A single histidine, the only aromatic residue at the site, sits in a loop just ahead of an acidic helix on the target, a PqqD family protein from Paenibacillus thalictri. A short strand and the turn that follows it lie alongside.

The target's sequence is: MGEYCMNKLYRQTKDVEGIEVGGEWIIMHVKNRTLTKLNGAGGTIWSLLHTQKSVSELTVELSKQLNYRHIIDETDVQTVLGELLQIGIIESFFEKQVNSY

The binder is a 120-residue nanobody that starts as: QVQLQESGGGLVQPGGSLRLSCAASGSIPGRNSMGWYRQTPGNQRELVATILSNGEIIYADSLKGRFTISRENAENTVYLQMNSLKPEDTAIYYCKYFPLDPGLDLNSYWGQGTQVTVSS

Folding the sequences together gives this model.
């Protein structure tokens, strides 16, 4: 009998579009015509979420981009994700993992 | 920039208790997360506990139940209540402050550390 694990994942919400200008991200919620400007960690994390990722996957990807010179704390990434969720430009969800042998 | 003032470390008997405090001050307003890490010689800093900006608390699994992190209403001071202390809790305890200031990278601020020694 297979076991199920639920992983919390994040991704950009639908109906948002972003462009990077001068190291900053400008993100438009297409239907609301709301603009959000992100730079630093917020912009980088949002851009990586064009594909769904867990906190652990995000942390690994950020470590690669910072060339191993910074130890990235998952709690910092979780903090930024919380703010992006509150803004409404990303969403979270759970996904089953099915072990198949 | 942010300045961190740690206090509360010291020498304590096994089974005893200590309360660490860390106050953040400076020019950076906004939401933040704060937490405690510890380090023994020859090892990397390890998480003890963190309060995220949304109030969610994360503990290191091995310390859950003995240590409690809490935060003042103004969110500028964090405490670590350490109970039932064991010799293996001997370490330098560091306060960490992570600001959510727009436009900042993943930069955090660390205190200078406070020594906790658990010895009979």
């Amino acid at each position: 009998m297979g076991e199920y694990c639920m992983n919390k994942l994040y991704r950009q919400t639908k109906d948002v579009e972003g462009i990077e200008v001068g190291g900053e991200w400008i993100i438009m919620h297409v239907k609301n015509r709301t603009l959000t400007k992100l730079n630093g960690a917020g912009g980088t994390i949002w851009s990586l979420l064009h594909t769904q990722k867990s906190v652990s996957e995000l942390t690994v990807e950020l470590s690669k981009q910072l060339n191993y010179r910074h130890i990235i704390d998952e709690t910092d990434v979780q903090t930024v994700l919380g703010e992006l969720l509150q803004i409404g430009i990303i969403e979270s969800f759970f996904e089953k993992q099915v072990n198949s042998y | 920039q942010v300045q961190l003032q740690e206090s509360g470390g010291g020498l304590v008997q096994p089974g005893g208790s200590l309360r660490l405090s860390c106050a953040a001050s400076g020019s950076i307003p906004g939401r933040n997360s704060m937490g405690w890490y510890r380090q023994t010689p020859g090892n990397q800093r390890e998480l003890v506990a963190t309060i995220l900006s949304n109030g969610e608390i994360i503990y290191a699994d091995s310390l859950k139940g003995r240590f409690t992190i809490s935060r003042e209403n103004a969110e500028n001071t964090v405490y670590l209540q350490m109970n039932s202390l064991k010799p293996e809790d001997t370490a330098i305890y560091y306060c960490k402050y992570f600001p959510l200031d727009p436009g900042l990278d993943l930069n955090s601020y660390w205190g200078q550390g406070t020594q906790v020694t658990v010895s009979s």

Every structure here is modelled, and every verdict on binding is a prediction drawn from those models rather than a measurement. Numbering runs sequentially along each chain, not by an antibody scheme. All swaps are in the binder, and each variant is built on the running best. Initially that is the starting design, which has no reliable placement on the target.

Where does the variant with S33→Q, I58→V and L106→M land relative to the running best?

Below it, in predicted binding. The swaps touch CDR1, CDR2 and CDR3 respectively, but neither design settles convincingly on the target, so no contacts explain the drop. The starting design stays.

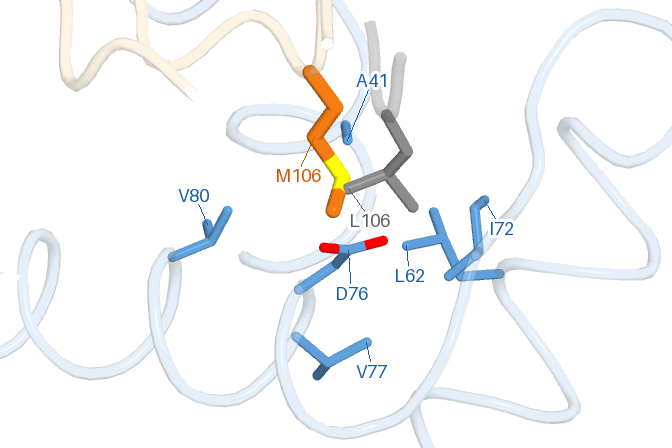
L106→M near target A41, D76 and V80, with the old side chain gray, the new one orange and the target's residues blue. These views use one predicted model apiece and draw its polar contacts as dashes; the description keeps to bonds found in a majority of the models.

What is the net effect of L100→Y, L104→A and D105→E?

Essentially none is predicted. CDR3 gains a ring, loses most of a leucine and lengthens an acid, yet the nanobody's position remains uncertain. The swaps are not kept.

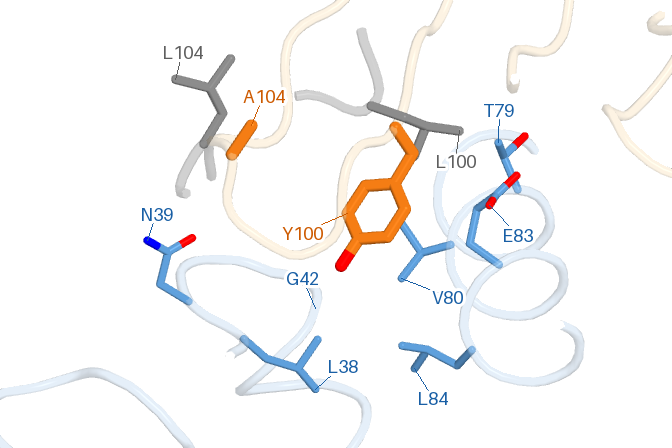
L100→Y and L104→A beside target L38, T79, E83 and L84.

Verdict on F98→L, P102→E and L106→M?

Beneficial, the prediction says, and this becomes the running best. A credible pose appears, with binder L98 against target D76 and T79, and binder M106 among target A41, D76 and V80. Binder E102 only grazes target K37 and L38. Leucine may fit the helix face better than a rigid ring, though none of these CDR3 swaps can take sole credit.

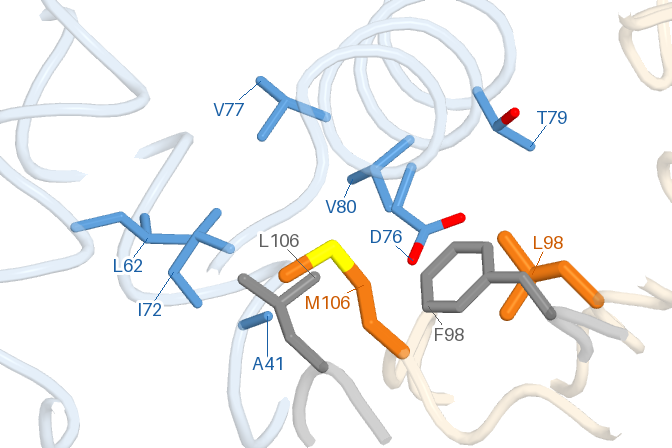
L106→M and F98→L with target A41, D76, T79 and V80.

Gain, loss or no change from T50→P, L100→I and G103→Q?

A predicted loss, so the variant is dropped. In the running best, binder T50 rests on target T75, binder L100 meets target T79 and E83, and binder G103 makes a backbone-to-backbone hydrogen bond with target N39. The variant cannot be placed reliably. Proline may distort the base of CDR2, but all three contacts are put at risk together.

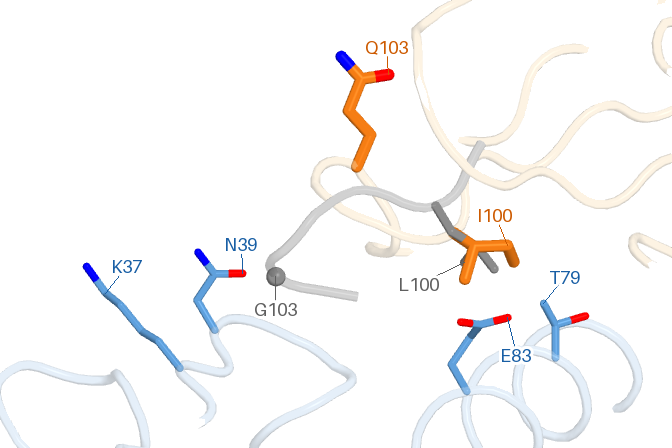
L100→I and G103→Q laid onto the earlier pose, near target K37, N39, T79 and E83.

Does the variant with G103→S, M106→I and N107→P count as a gain, a loss or neutral?

A loss in modelled binding, and it is set aside. The pose becomes uncertain. Binder N107 had no lasting contact, but proline there could bend CDR3, and branched isoleucine may not reach target A41, D76 and V80 as methionine does.

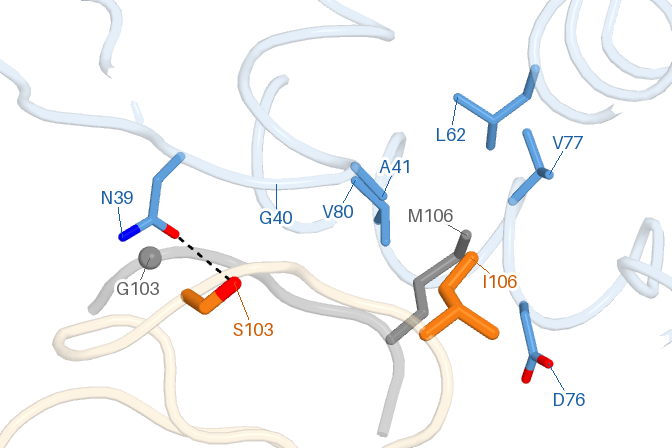
M106→I and G103→S beside target N39, A41, D76 and V80.

Do S33→R, L98→F and G103→L tend to improve or spoil binding?

They are expected to spoil it badly, and are discarded. Binder S33 had hydrogen-bonded to target T79, which binder L98 also touched. All three swaps add bulk at contact points, so crowding could explain why no dependable pose remains.

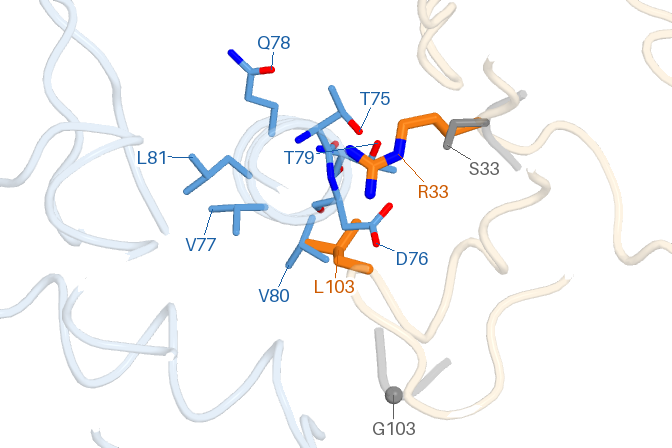
G103→L and S33→R laid onto the earlier pose, along target T75 to L81.

Where do L100→F, G103→A and M106→R leave the design?

Far below the running best in predicted binding, and without a clear pose. Arginine brings a charge to where methionine lay against nonpolar target A41 and V80, which may be costly even with target D76 nearby. The other swaps could contribute too, and none is kept.

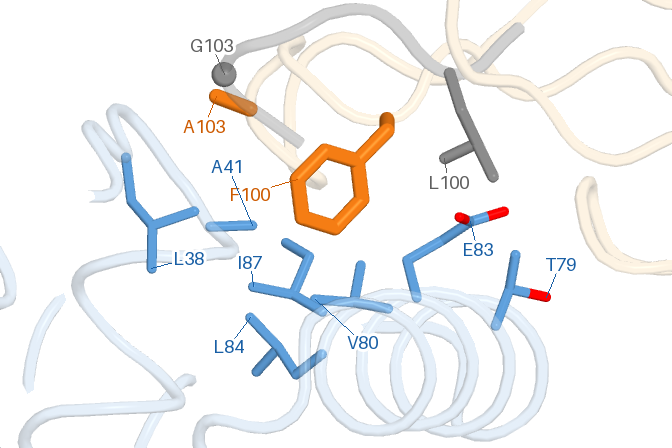
L100→F and G103→A near target L38, T79, V80 and E83.

What happens to binding with L98→F, L100→Y and L104→I?

A large net loss is computed, and the running best stands. Binder L104 had nestled among target L38, V80, E83 and L84, its backbone bonded to that of target G42. Moving the side chain's branch closer to the backbone might upset that fit, as might the two new rings. The variant's placement is unresolved.

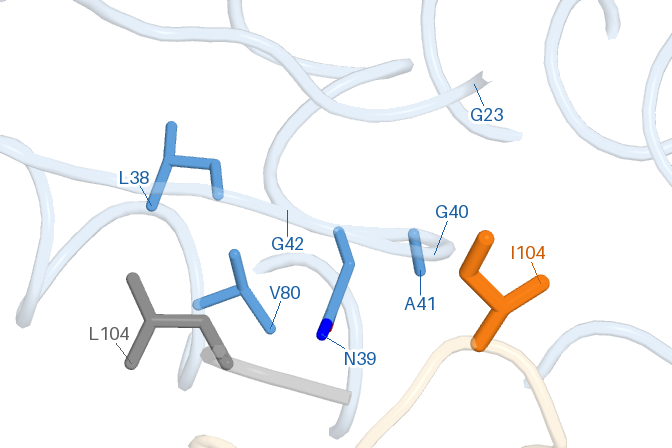
L104→I laid onto the earlier pose, with target L38, G42 and V80.

What is the verdict on G30→R, N54→T and G103→T?

Beneficial in the model, and all three carry forward. Binder T103 keeps the backbone bond to target N39, adds a further hydrogen bond to it, and lies along target K37, L38 and N39. Threonine favors extended backbones, which may suit this strand edge. In CDR2, T54 rests on target G82 and Q86, where asparagine only brushed G82. Binder R30 finds no steady partner.

Elsewhere, binder L100 trades target E83 for V80, and binder D105 picks up target G40. Binder L104 leaves target V80, and binder R31 loses a hydrogen bond to target Q86.

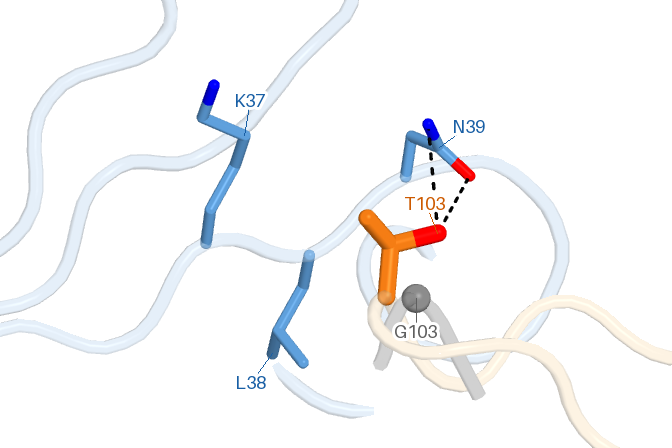
G103→T beside target K37, L38 and N39.

Is there a gain, a loss or no change from T50→S, L52→F and T103→V?

A large predicted loss, so nothing is adopted. Valine has threonine's shape but lacks a hydroxyl to offer target N39. The CDR2 swaps meanwhile shrink the side chain on target T75 and enlarge the one on target Q78. With no trustworthy pose, the cause stays open.

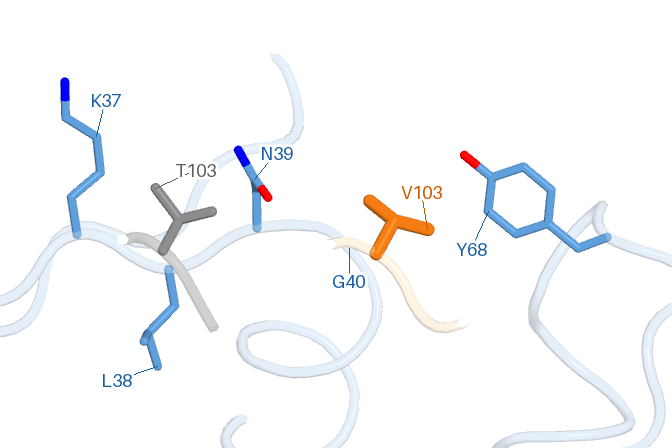
T103→V laid onto the earlier pose, near target K37 to G40.

How should the variant with T54→N, T103→D and D105→S be labelled?

As a large loss in computed binding, and it is dropped. The pose shifts: binder D103 leaves the strand and merely skims target G40 and A41, while binder S105 meets target H70 instead of the turn that aspartate held. Binder N54 keeps target Q86 but not G82, and binder L104 loses target L38 and its backbone bond to G42. New contacts, including a hydrogen bond from binder S108 to target D76, apparently cannot compensate.

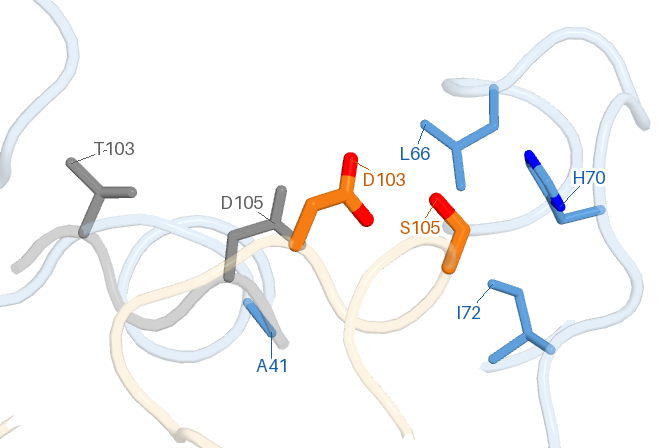
T103→D and D105→S near target A41 and H70, with the old binder laid onto the new pose.

Are I58→V, P99→A and N107→S likely to improve binding or spoil it?

They are predicted to improve it greatly, making a new running best. Binder V58 touches target T75, whereas isoleucine touched Q78. Binder positions 99 and 107 have no steady contact before or after, so the contacts hardly explain a gain this large. Removing proline may let CDR3 sit more comfortably, but that is conjecture.

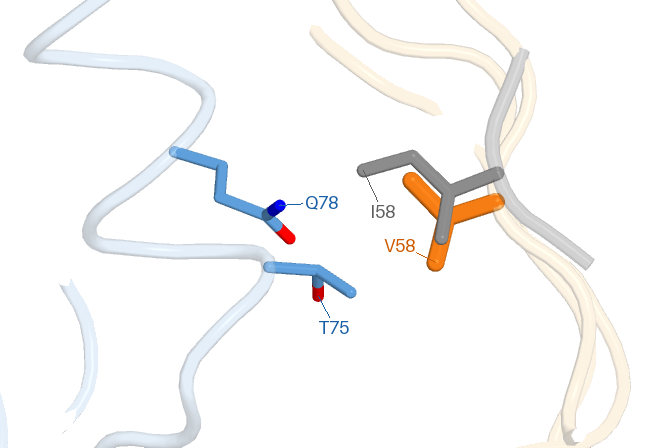
I58→V with target T75 and Q78.

Where does the variant with R31→K, L98→Y and E102→Q land?

Far below the running best, by prediction, and it is not kept. Binder R31 had formed a salt bridge with target E83, while binder E102 scarcely reached target K37. No reliable pose survives, as in every design so far with a ring at binder position 98, which suggests limited room over target D76 and T79.

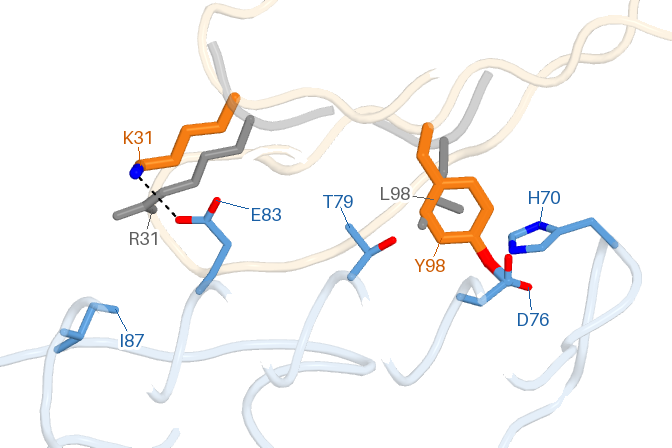
L98→Y and R31→K near target D76, T79 and E83.

What is the net effect of S53→H, K96→R and L100→Y?

A large loss in expected binding, leaving the running best unchanged. Binder K96 had formed salt bridges with both target D73 and D76; arginine keeps only the latter and bonds to the backbone of target I71. Binder H53 preserves serine's hydrogen bond to target E83, and binder Y100 adds one but leaves target V80. Hydrogen bonds from binder S33 to target T79 and from binder Y37 to target T75 disappear, perhaps outweighing the additions.

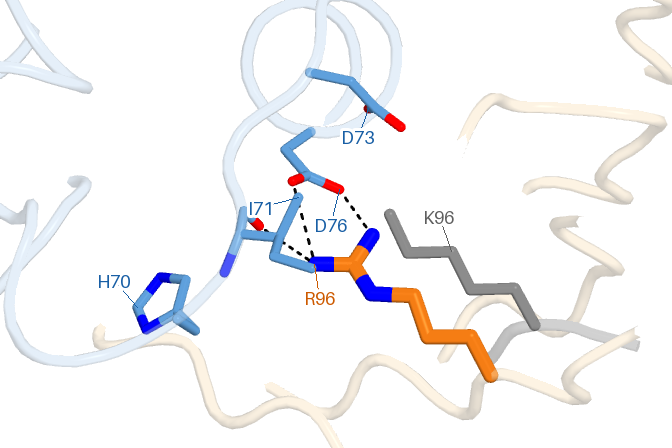
K96→R beside target I71, D73 and D76.

Verdict on L98→M, D105→Y and S108→G?

Strongly detrimental in the model, so they are discarded. Binder M98 holds target D76 but not T79. Binder Y105 still covers target N39 and G40, yet lacks aspartate's hydrogen bond to the backbone of target A41, at a helix start where a carboxylate is a natural partner. Binder position 108 remains marginal. Binder L47 and T50 also lose target T75, and binder S33 its bond to target T79, suggesting a wider loosening.

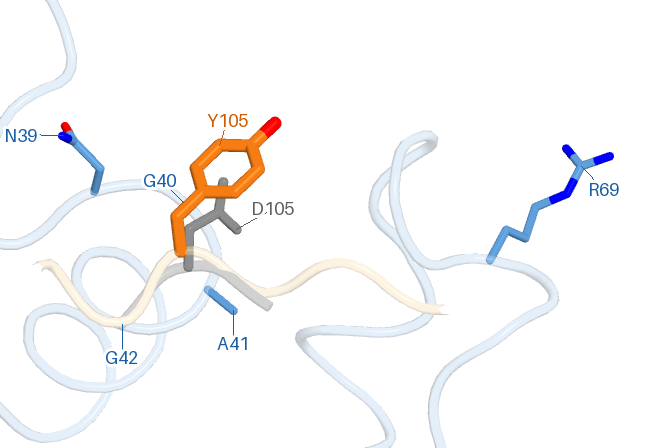
D105→Y with target N39, G40 and A41.

Gain, loss or no change from R31→K, V58→W and T103→F?

A predicted loss, and the running best stays. Binder F103 retains threonine's strand contacts and backbone bond, and binder W58 reaches target Q78 as well as T75. Binder K31 still touches target E83 but without the salt bridge. That may contribute, although the added bulk cannot be ruled out.

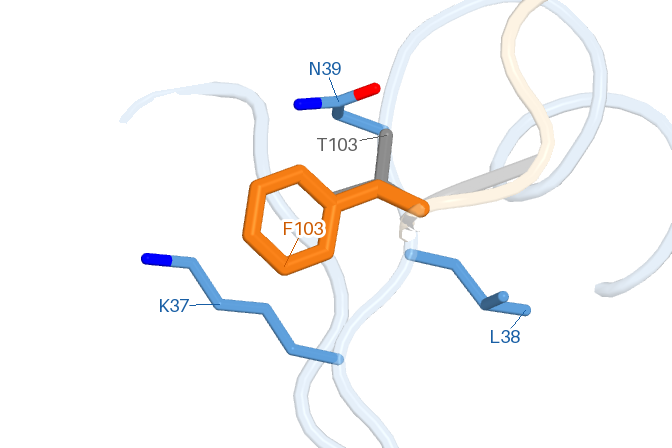
T103→F beside target K37, L38 and N39.

Is the variant with S53→V, E102→D and L104→P a gain, a loss or neutral?

A large computed loss, so it is set aside. It finds no convincing pose. Proline has no backbone hydrogen to donate, which could break the bond between binder position 104 and target G42, and valine lacks the hydroxyl that binder S53 offers target E83. Binder E102 had little contact to lose.

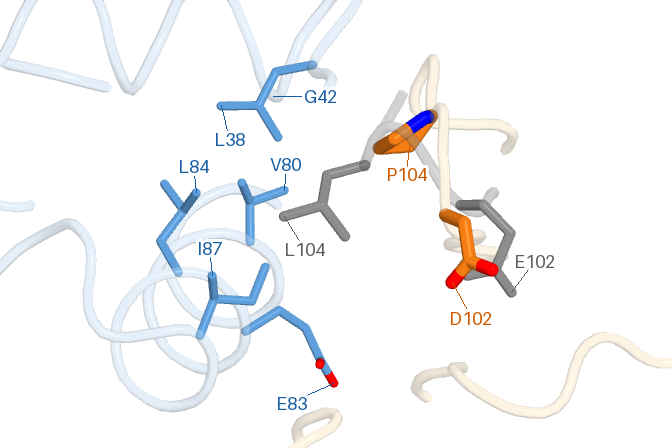
L104→P and E102→D laid onto the earlier pose, near target L38, G42, E83 and L84.

Would T50→S, L52→F and L100→Y improve binding or spoil it?

They are predicted to spoil it severely, and are dropped. Binder S50 hardly reaches target T75, and binder F52 lies on T75 instead of leucine's partner, target Q78. Binder Y100 again gives up target V80 and hydrogen-bonds to E83, and again binder R31 stops resting on that glutamate. The repetition suggests that tyrosine competes with arginine for space.

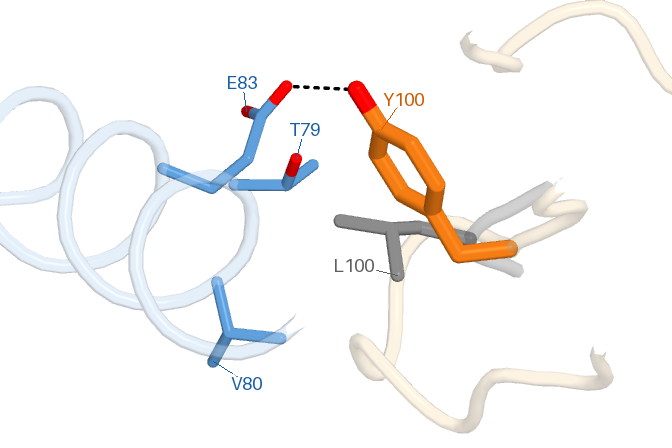
L100→Y with target T79, V80 and E83.

Where do R31→K, L100→M and S108→E land relative to the running best?

Below it in modelled binding, so they are not kept. This time binder K31 preserves the salt bridge with target E83, and binder M100 keeps target T79 and V80 while adding E83. Binder E108 hydrogen-bonds to target H70, which serine only grazed, but brings a negative charge close to target D76. That repulsion, and the lost bond from binder S33 to target T79, may explain the decline.

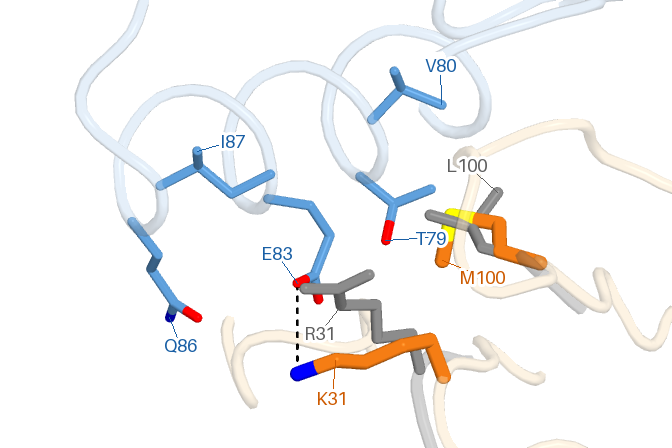
L100→M and R31→K near target T79, V80 and E83.

The best design overall carries G30→R, N54→T, I58→V, F98→L, P99→A, P102→E, G103→T, L106→M and N107→S. It has a confidently modelled interface and is predicted to bind far better than the start.

Its sequence is: QVQLQESGGGLVQPGGSLRLSCAASGSIPRRNSMGWYRQTPGNQRELVATILSTGEIVYADSLKGRFTISRENAENTVYLQMNSLKPEDTAIYYCKYLALDETLDMSSYWGQGTQVTVSS

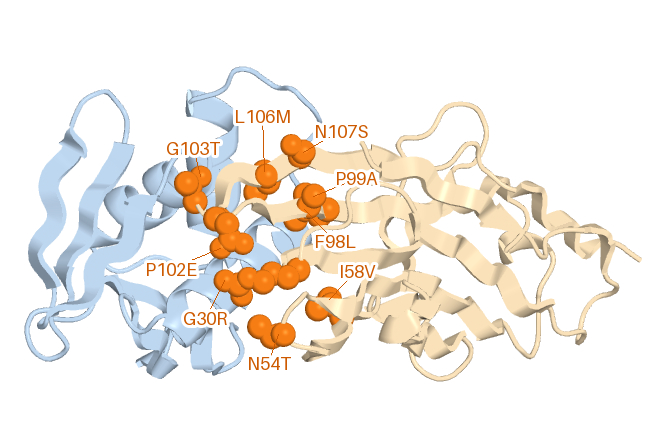
The whole final complex, with the target pale blue, the binder pale orange and the side chains that differ from the start as orange spheres.

So what does this target want from a binder?

The predictions favor a CDR3 with nonpolar, non-aromatic side chains against the helices: binder L98 on target D76 and T79, L100 on target T79 and V80, L104 among target L38, E83 and L84, and M106 on target A41, H70 and D76. The same loop holds the strand and turn. Binder T103 and L104 make backbone bonds to target N39 and G42, and the short acid D105 bonds to the backbone of target A41.

Around this core, the models favor positive or hydrogen-bonding partners for the target's polar residues. Binder K96 bridges target D73 and D76, binder R31 and S53 share target E83, binder S33 bonds to target T79, and framework Y37 bonds to target D73 and T75. Modestly sized side chains complete the fit, with binder L47, T50 and V58 on target T75, L52 on target Q78, and T54 on target G82 and Q86. Binder A99 and S107 are worth keeping despite their lack of contacts, since they arrive with a large predicted gain.

The predictions argue against rings at binder positions 52, 98 and 100, proline at contact positions, losing the aspartate at 105, and placing an acid near target D76. Because the swaps always come in groups, each of these preferences is an inference rather than an isolated effect.